# Nanobody variants against a bacterial DUF2200 protein

The surface covered by this nanobody was a largely helical patch of a bacterial DUF2200 domain-containing protein. One helix presented a tyrosine, a threonine and a leucine between two glutamates, and a neighbouring segment added lysines and further hydrophobic side chains.

Target sequence: MSEPKIYQMKFGKIYLLYIKKVERKDRTKEEVDTIIDWLTGYQDEVLTYALEKTMIDFFRDAPKLNPNRDQIKGVVCGIRVEDIEEDVMREIRYLDKLIDELAKGKKMEKILRKN

Starting nanobody: EVQLVESGGGLVKPGGSLRLSCAASGFTFSDYAMAWFRQAPGKEREFVSAIGIFGVTSYADSVKGRFTISRDNAKNSLYLQMNSLRAEDTAVYYCAAVKLEGGKPVVDYWGQGTLVTVSS

Co-folded model of the target and the binder:
Amino acid sequence: MSEPKIYQMKFGKIYLLYIKKVERKDRTKEEVDTIIDWLTGYQDEVLTYALEKTMIDFFRDAPKLNPNRDQIKGVVCGIRVEDIEEDVMREIRYLDKLIDELAKGKKMEKILRKN
Amino acid sequence: EVQLVESGGGLVKPGGSLRLSCAASGFTFSDYAMAWFRQAPGKEREFVSAIGIFGVTSYADSVKGRFTISRDNAKNSLYLQMNSLRAEDTAVYYCAAVKLEGGKPVVDYWGQGTLVTVSS
Repeated sequence: MSEPKIYQMKFGKIYLLYIKKVERKDRTKEEVDTIIDWLTGYQDEVLTYALEKTMIDFFRDAPKLNPNRDQIKGVVCGIRVEDIEEDVMREIRYLDKLIDELAKGKKMEKILRKN
Repeated sequence: EVQLVESGGGLVKPGGSLRLSCAASGFTFSDYAMAWFRQAPGKEREFVSAIGIFGVTSYADSVKGRFTISRDNAKNSLYLQMNSLRAEDTAVYYCAAVKLEGGKPVVDYWGQGTLVTVSS
């Protein structure tokens, strides 16, 4: 049984790509960190330590996945996120979608879904 | 055997600067997140700063903007540049090699510490 190759990539590599993507659009590393904290509960020094985790372990070991993440809808990288069946892939694409929204200039208060 | 050896501590006036170093041996330095902790007399050891294996850093609020952590994997060394020092920065500073286990930080290796005294 094959797993998607992204599952074995270290989160830290993807994280650095996110930072570069949003900084080209005058958004900040701090905003990326806020999104990651909102989605997963990783923050501050714990996030720093977690960058060595694989993508699959990063999401499986997340301190607290936000229950409001099911409000994340739409297309990113040609994929509709609410249609993804596999749990880890869906969490990855939730994050991709939020970072895409940040890079496209959406306000943080709209990115961080509320009750 | 694993060793983390801190150096660079000393006496400095408020507003001054110091650069701490930590020389590592006996383990694969590049595989670890590294951190600085400090302990003032009569207080609990507290987090100061961390740097991950991809060079991403984090800082305690009390030192943000004044301290800069860095690492050199080729030299197995960790550094802390401390600027705008204040009396409350007086402490023994410890180098640490850190991993997450079950989502919780675990320090696998501690250094012996180097004393920083900030006094008029």

All structures and changes in binding described here were predicted by computation, and none was measured. Residues are numbered sequentially along each chain, without an antibody numbering scheme.

At the start, binder A33 (CDR1), A50 (CDR2), and V98, L100 and P105 (CDR3) gathered around target Y49. Elsewhere in CDR2, I53 lay against target E52, F54 and V56 shared target L51, and S58 formed a hydrogen bond with target T48. Each candidate carried one swap in the parent sequence, meaning the best design up to that point.

## V56L

V56L in CDR2 was predicted to weaken binding greatly. Valine had rested on target Y15 and L51, and leucine kept both while also reaching L47 and T48. The added contacts did not explain the loss, although the longer side chain may have fitted the space poorly.

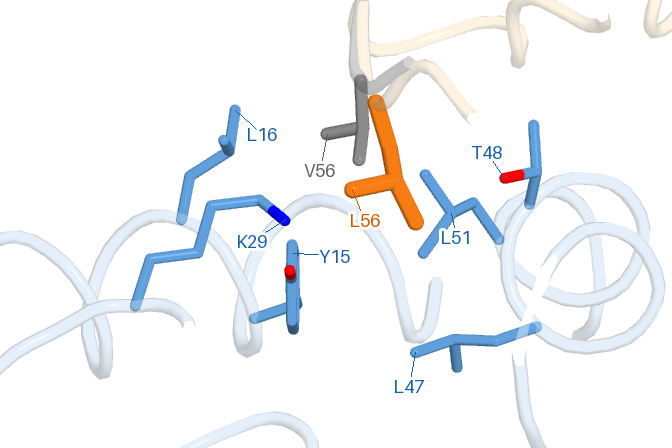
V56L near target Y15, L47, T48 and L51, with the old side chain in gray, the new one in orange and target residues in blue. Throughout, dashed lines are the polar contacts of just the one model drawn; the description keeps to bonds found in a majority of the models.

## A33M

With A33M in CDR1, computed binding went down sharply. Alanine had sat against target Y49, whereas methionine could not be placed reliably. Lack of room beside the ring was a plausible cause.

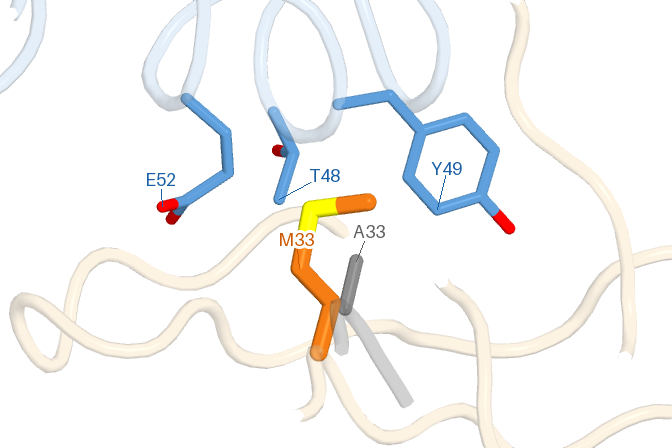
A33M beside target T48, Y49 and E52.

## A50S

The CDR2 swap A50S was far inferior by the score. Alanine had touched target Y49, and the model gave no dependable position for serine. Since serine is only a little larger, the cost may have come from putting a hydroxyl into a snug, nonpolar contact.

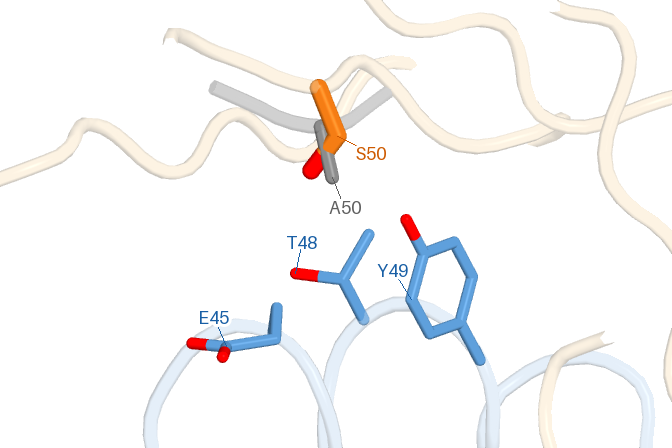
A50S with target E45, T48 and Y49.

## I53R

I53R in CDR2 made the nanobody much less likely to bind, by the model. Isoleucine had leaned on target E52. Arginine can pair with glutamate, but here its placement was too uncertain to show any such pair. The nearby positive charge of target K10 may have opposed it.

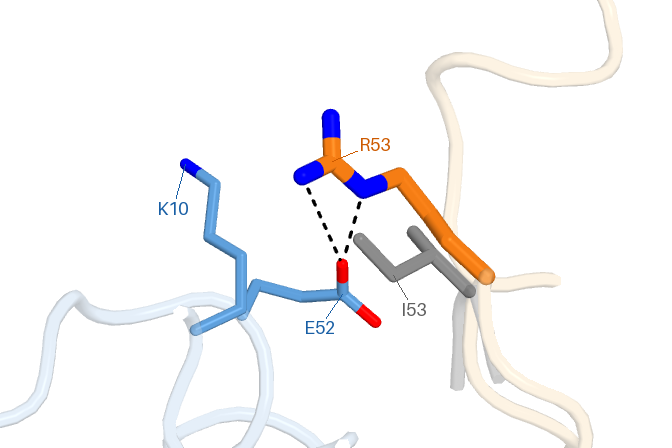
I53R near target K10 and E52.

## A33V

The modelled interface deteriorated badly with A33V. Valine kept alanine's contact with target Y49 and added E52, while binder S58 gained target D44. However, binder A50 lost target Y49, and binder L100 lost target V46 and A50. The branched side chain seemed to gain its contact by displacing its neighbours.

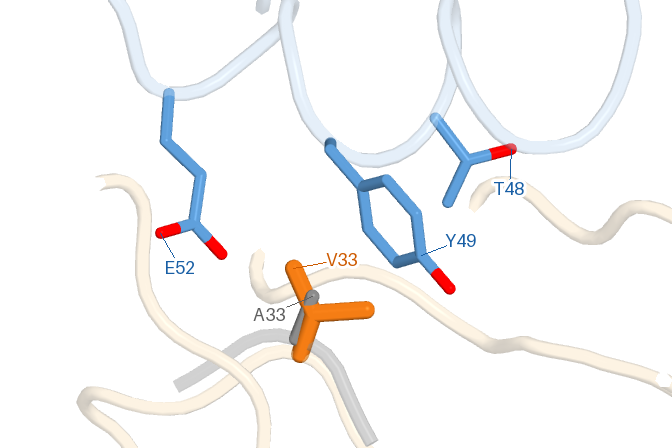
A33V alongside target T48, Y49 and E52.

## V98L

Computed binding fell steeply with V98L in CDR3. Valine had been part of the cluster around target Y49, and leucine had no trustworthy placement. One extra carbon and a shifted branch point were apparently more than this site could accommodate.

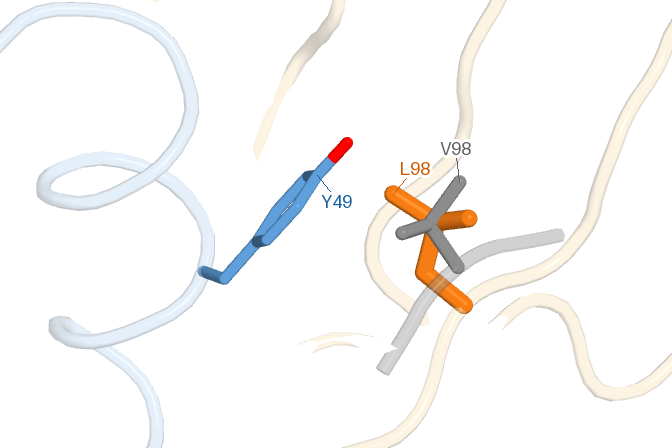
V98L next to target Y49.

## V56S

V56S was inferior to the parent sequence by the score. Where valine had fitted against target Y15 and L51, serine only grazed these residues, along with K29 and T48. Binder F54 also lost its contact with target L51. A small polar residue probably left this hydrophobic patch poorly covered.

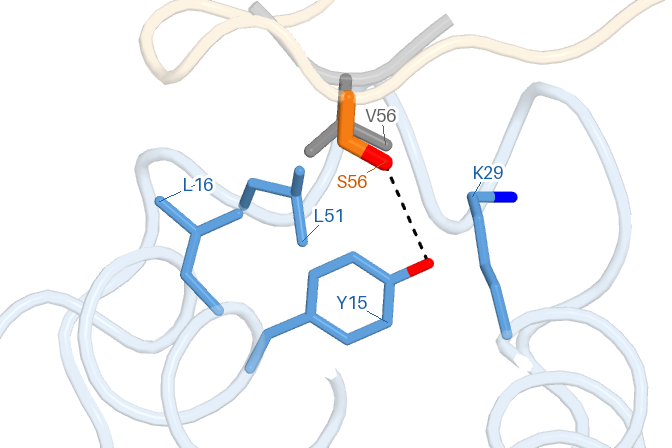
V56S among target Y15, L16, K29 and L51.

## I53K

The I53K candidate was predicted to bind more weakly. Lysine preserved isoleucine's contact with target E52 and added a salt bridge to it, but also brought its charge close to target K10. Repulsion may have outweighed the pairing, which would fit the arginine result too. A charged residue responds to all its neighbours, including those of like charge.

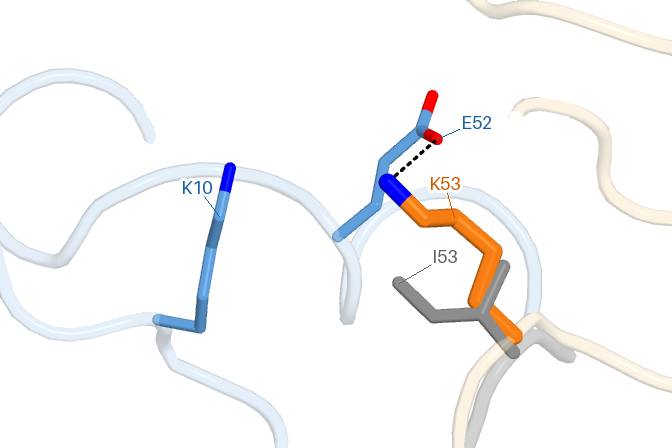
I53K with target K10 and E52.

## K99R

K99R in CDR3 was predicted to strengthen binding. Both lysine and arginine only brushed target E52, so the contacts offered no explanation. This candidate replaced the starting design as the parent sequence.

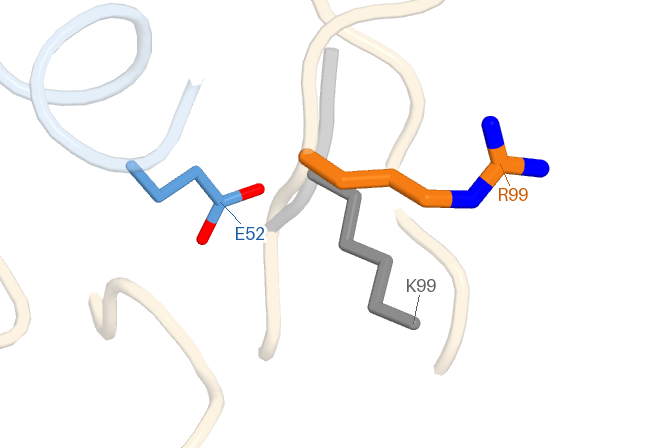
K99R near target E52.

## A50L

By the model, the A50L candidate was far less likely to bind. Alanine's contact with target Y49 gave way to a leucine whose position remained unresolved. Together with A50S, this suggested a site suited to a methyl group, with little tolerance for bulk or polarity.

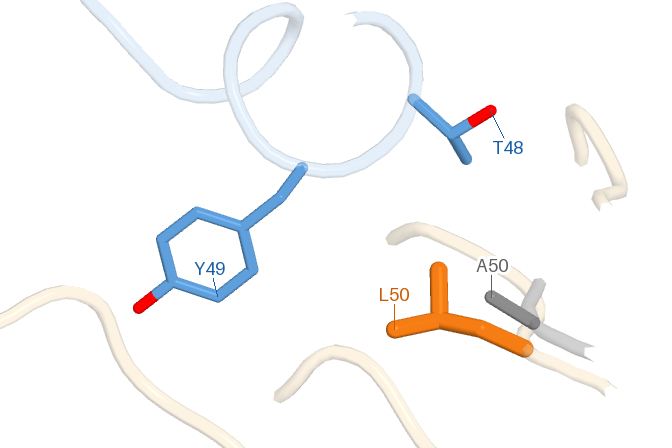
A50L beside target T48 and Y49.

## S58A

S58A in CDR2 left computed binding about level. The hydrogen bond to target T48 disappeared, and alanine settled against target D44. Either the bond contributed little or the new contact compensated for it. The parent sequence kept its serine.

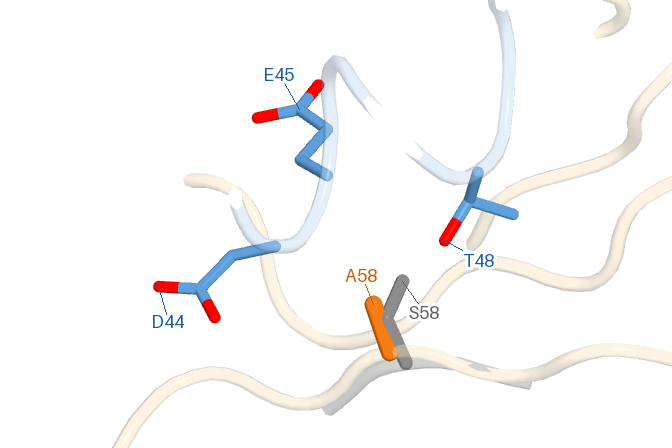
S58A with target D44, E45 and T48.

## S58R

With S58R, the modelled interface deteriorated severely. Arginine gave up the hydrogen bond to target T48, lay along D44 and E45, and formed a salt bridge with D33, but it also approached target K29. Alanine had shed the same hydrogen bond without evident cost, so repulsion from that lysine, or the difficulty of burying a charge, was the likelier cause.

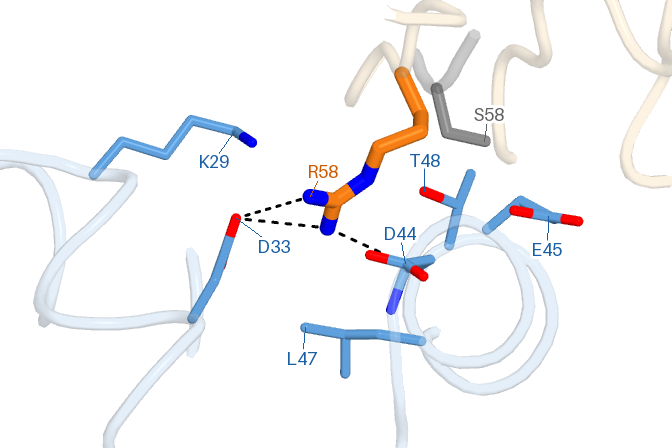
S58R among target K29, D33, D44, E45 and T48.

## R99G

R99G proved far inferior by the score. Arginine had made only glancing contact with target E52, and glycine made no consistent contact at all. Next door, binder L100 lost target V46 and A50. Because glycine frees the backbone, position 99 may have mattered mainly for holding CDR3 in shape. Arginine was retained.

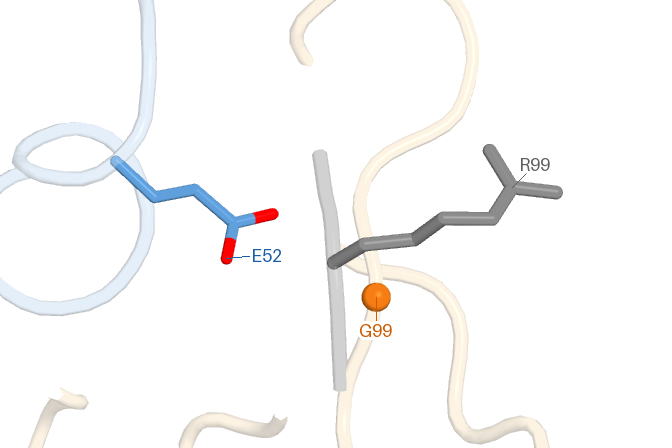
R99G near target E52.

## G103S

Computed binding went up with G103S in CDR3. Glycine had skimmed target V46 and D61, whereas serine rested on target P63, and the backbone of binder G102 gained a hydrogen bond to target K53. Serine may have steadied the loop while extending its reach. The swap joined K99R in the parent sequence.

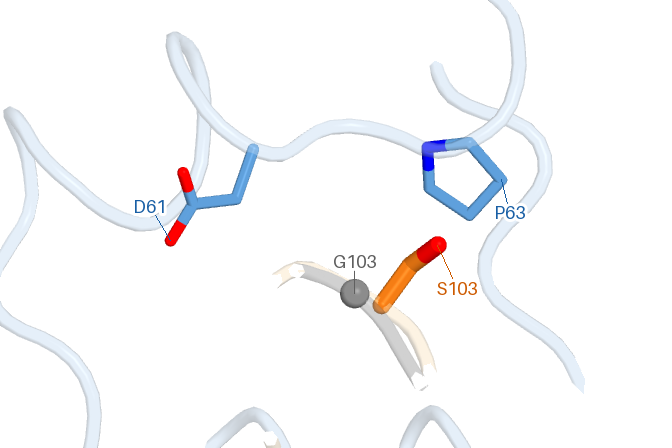
G103S beside target D61 and P63.

## G52S

The modelled interface improved with G52S in CDR2. Glycine had scarcely reached target T48, while serine fitted against both T48 and L51. The small side chain probably filled a gap over the helix. G52S was carried forward with K99R and G103S.

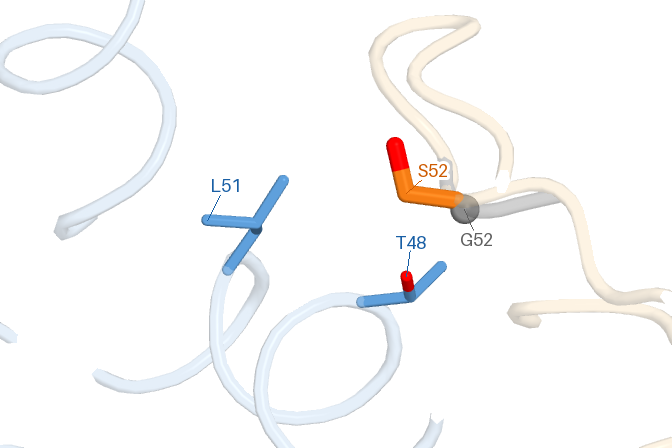
G52S alongside target T48 and L51.

## S58Y

S58Y was roughly equal to the parent sequence by the score. Tyrosine exchanged serine's hydrogen bond to target T48 for one to D44 and lay against D44 and E45. The tolerance for so large a ring suggested that size alone had not been arginine's problem here. The swap was not kept.

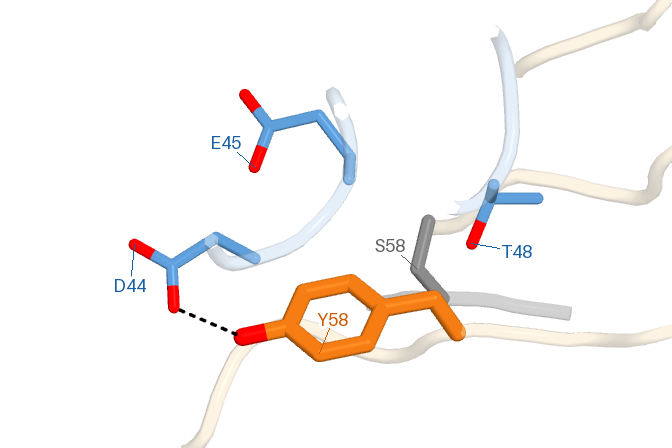
S58Y with target D44, E45 and T48.

## G52S/K99R/G103S

The best design overall combined G52S/K99R/G103S. It was far superior to the start by the score, and its interface was predicted with confidence.

Final nanobody: EVQLVESGGGLVKPGGSLRLSCAASGFTFSDYAMAWFRQAPGKEREFVSAISIFGVTSYADSVKGRFTISRDNAKNSLYLQMNSLRAEDTAVYYCAAVRLEGSKPVVDYWGQGTLVTVSS

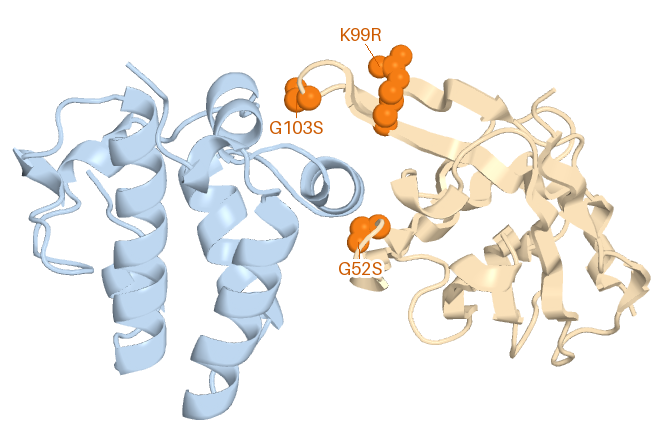
The whole final complex, with the target in pale blue, the binder in pale orange and the side chains changed by G52S/K99R/G103S as orange spheres.

## What the predictions favored

The predictions favored a close, nonpolar fit around target Y49, supplied by binder A33, A50, V98, L100 and P105. Alanine was preferred at 33 and 50 and valine at 98, and every larger or more polar replacement tried there sharply lowered computed binding.

Around target L51, the preferred binder residues were a small serine at 52 and a compact, hydrophobic valine at 56. Binder F54 spanned target K10, G12, K13, L16 and L51, and framework F47 met target E45, but like L100 and P105 they were never varied. In CDR3, the model preferred arginine at 99 and serine at 103, possibly because they supported the loop's shape.

Binder position 58 accepted serine, alanine or tyrosine, while 53 did best with uncharged isoleucine. The changes to avoid, by these predictions, were added bulk beside target Y49, leucine or serine at binder 56, glycine at binder 99, and positive charge near target K10 or K29, even where a salt bridge was within reach.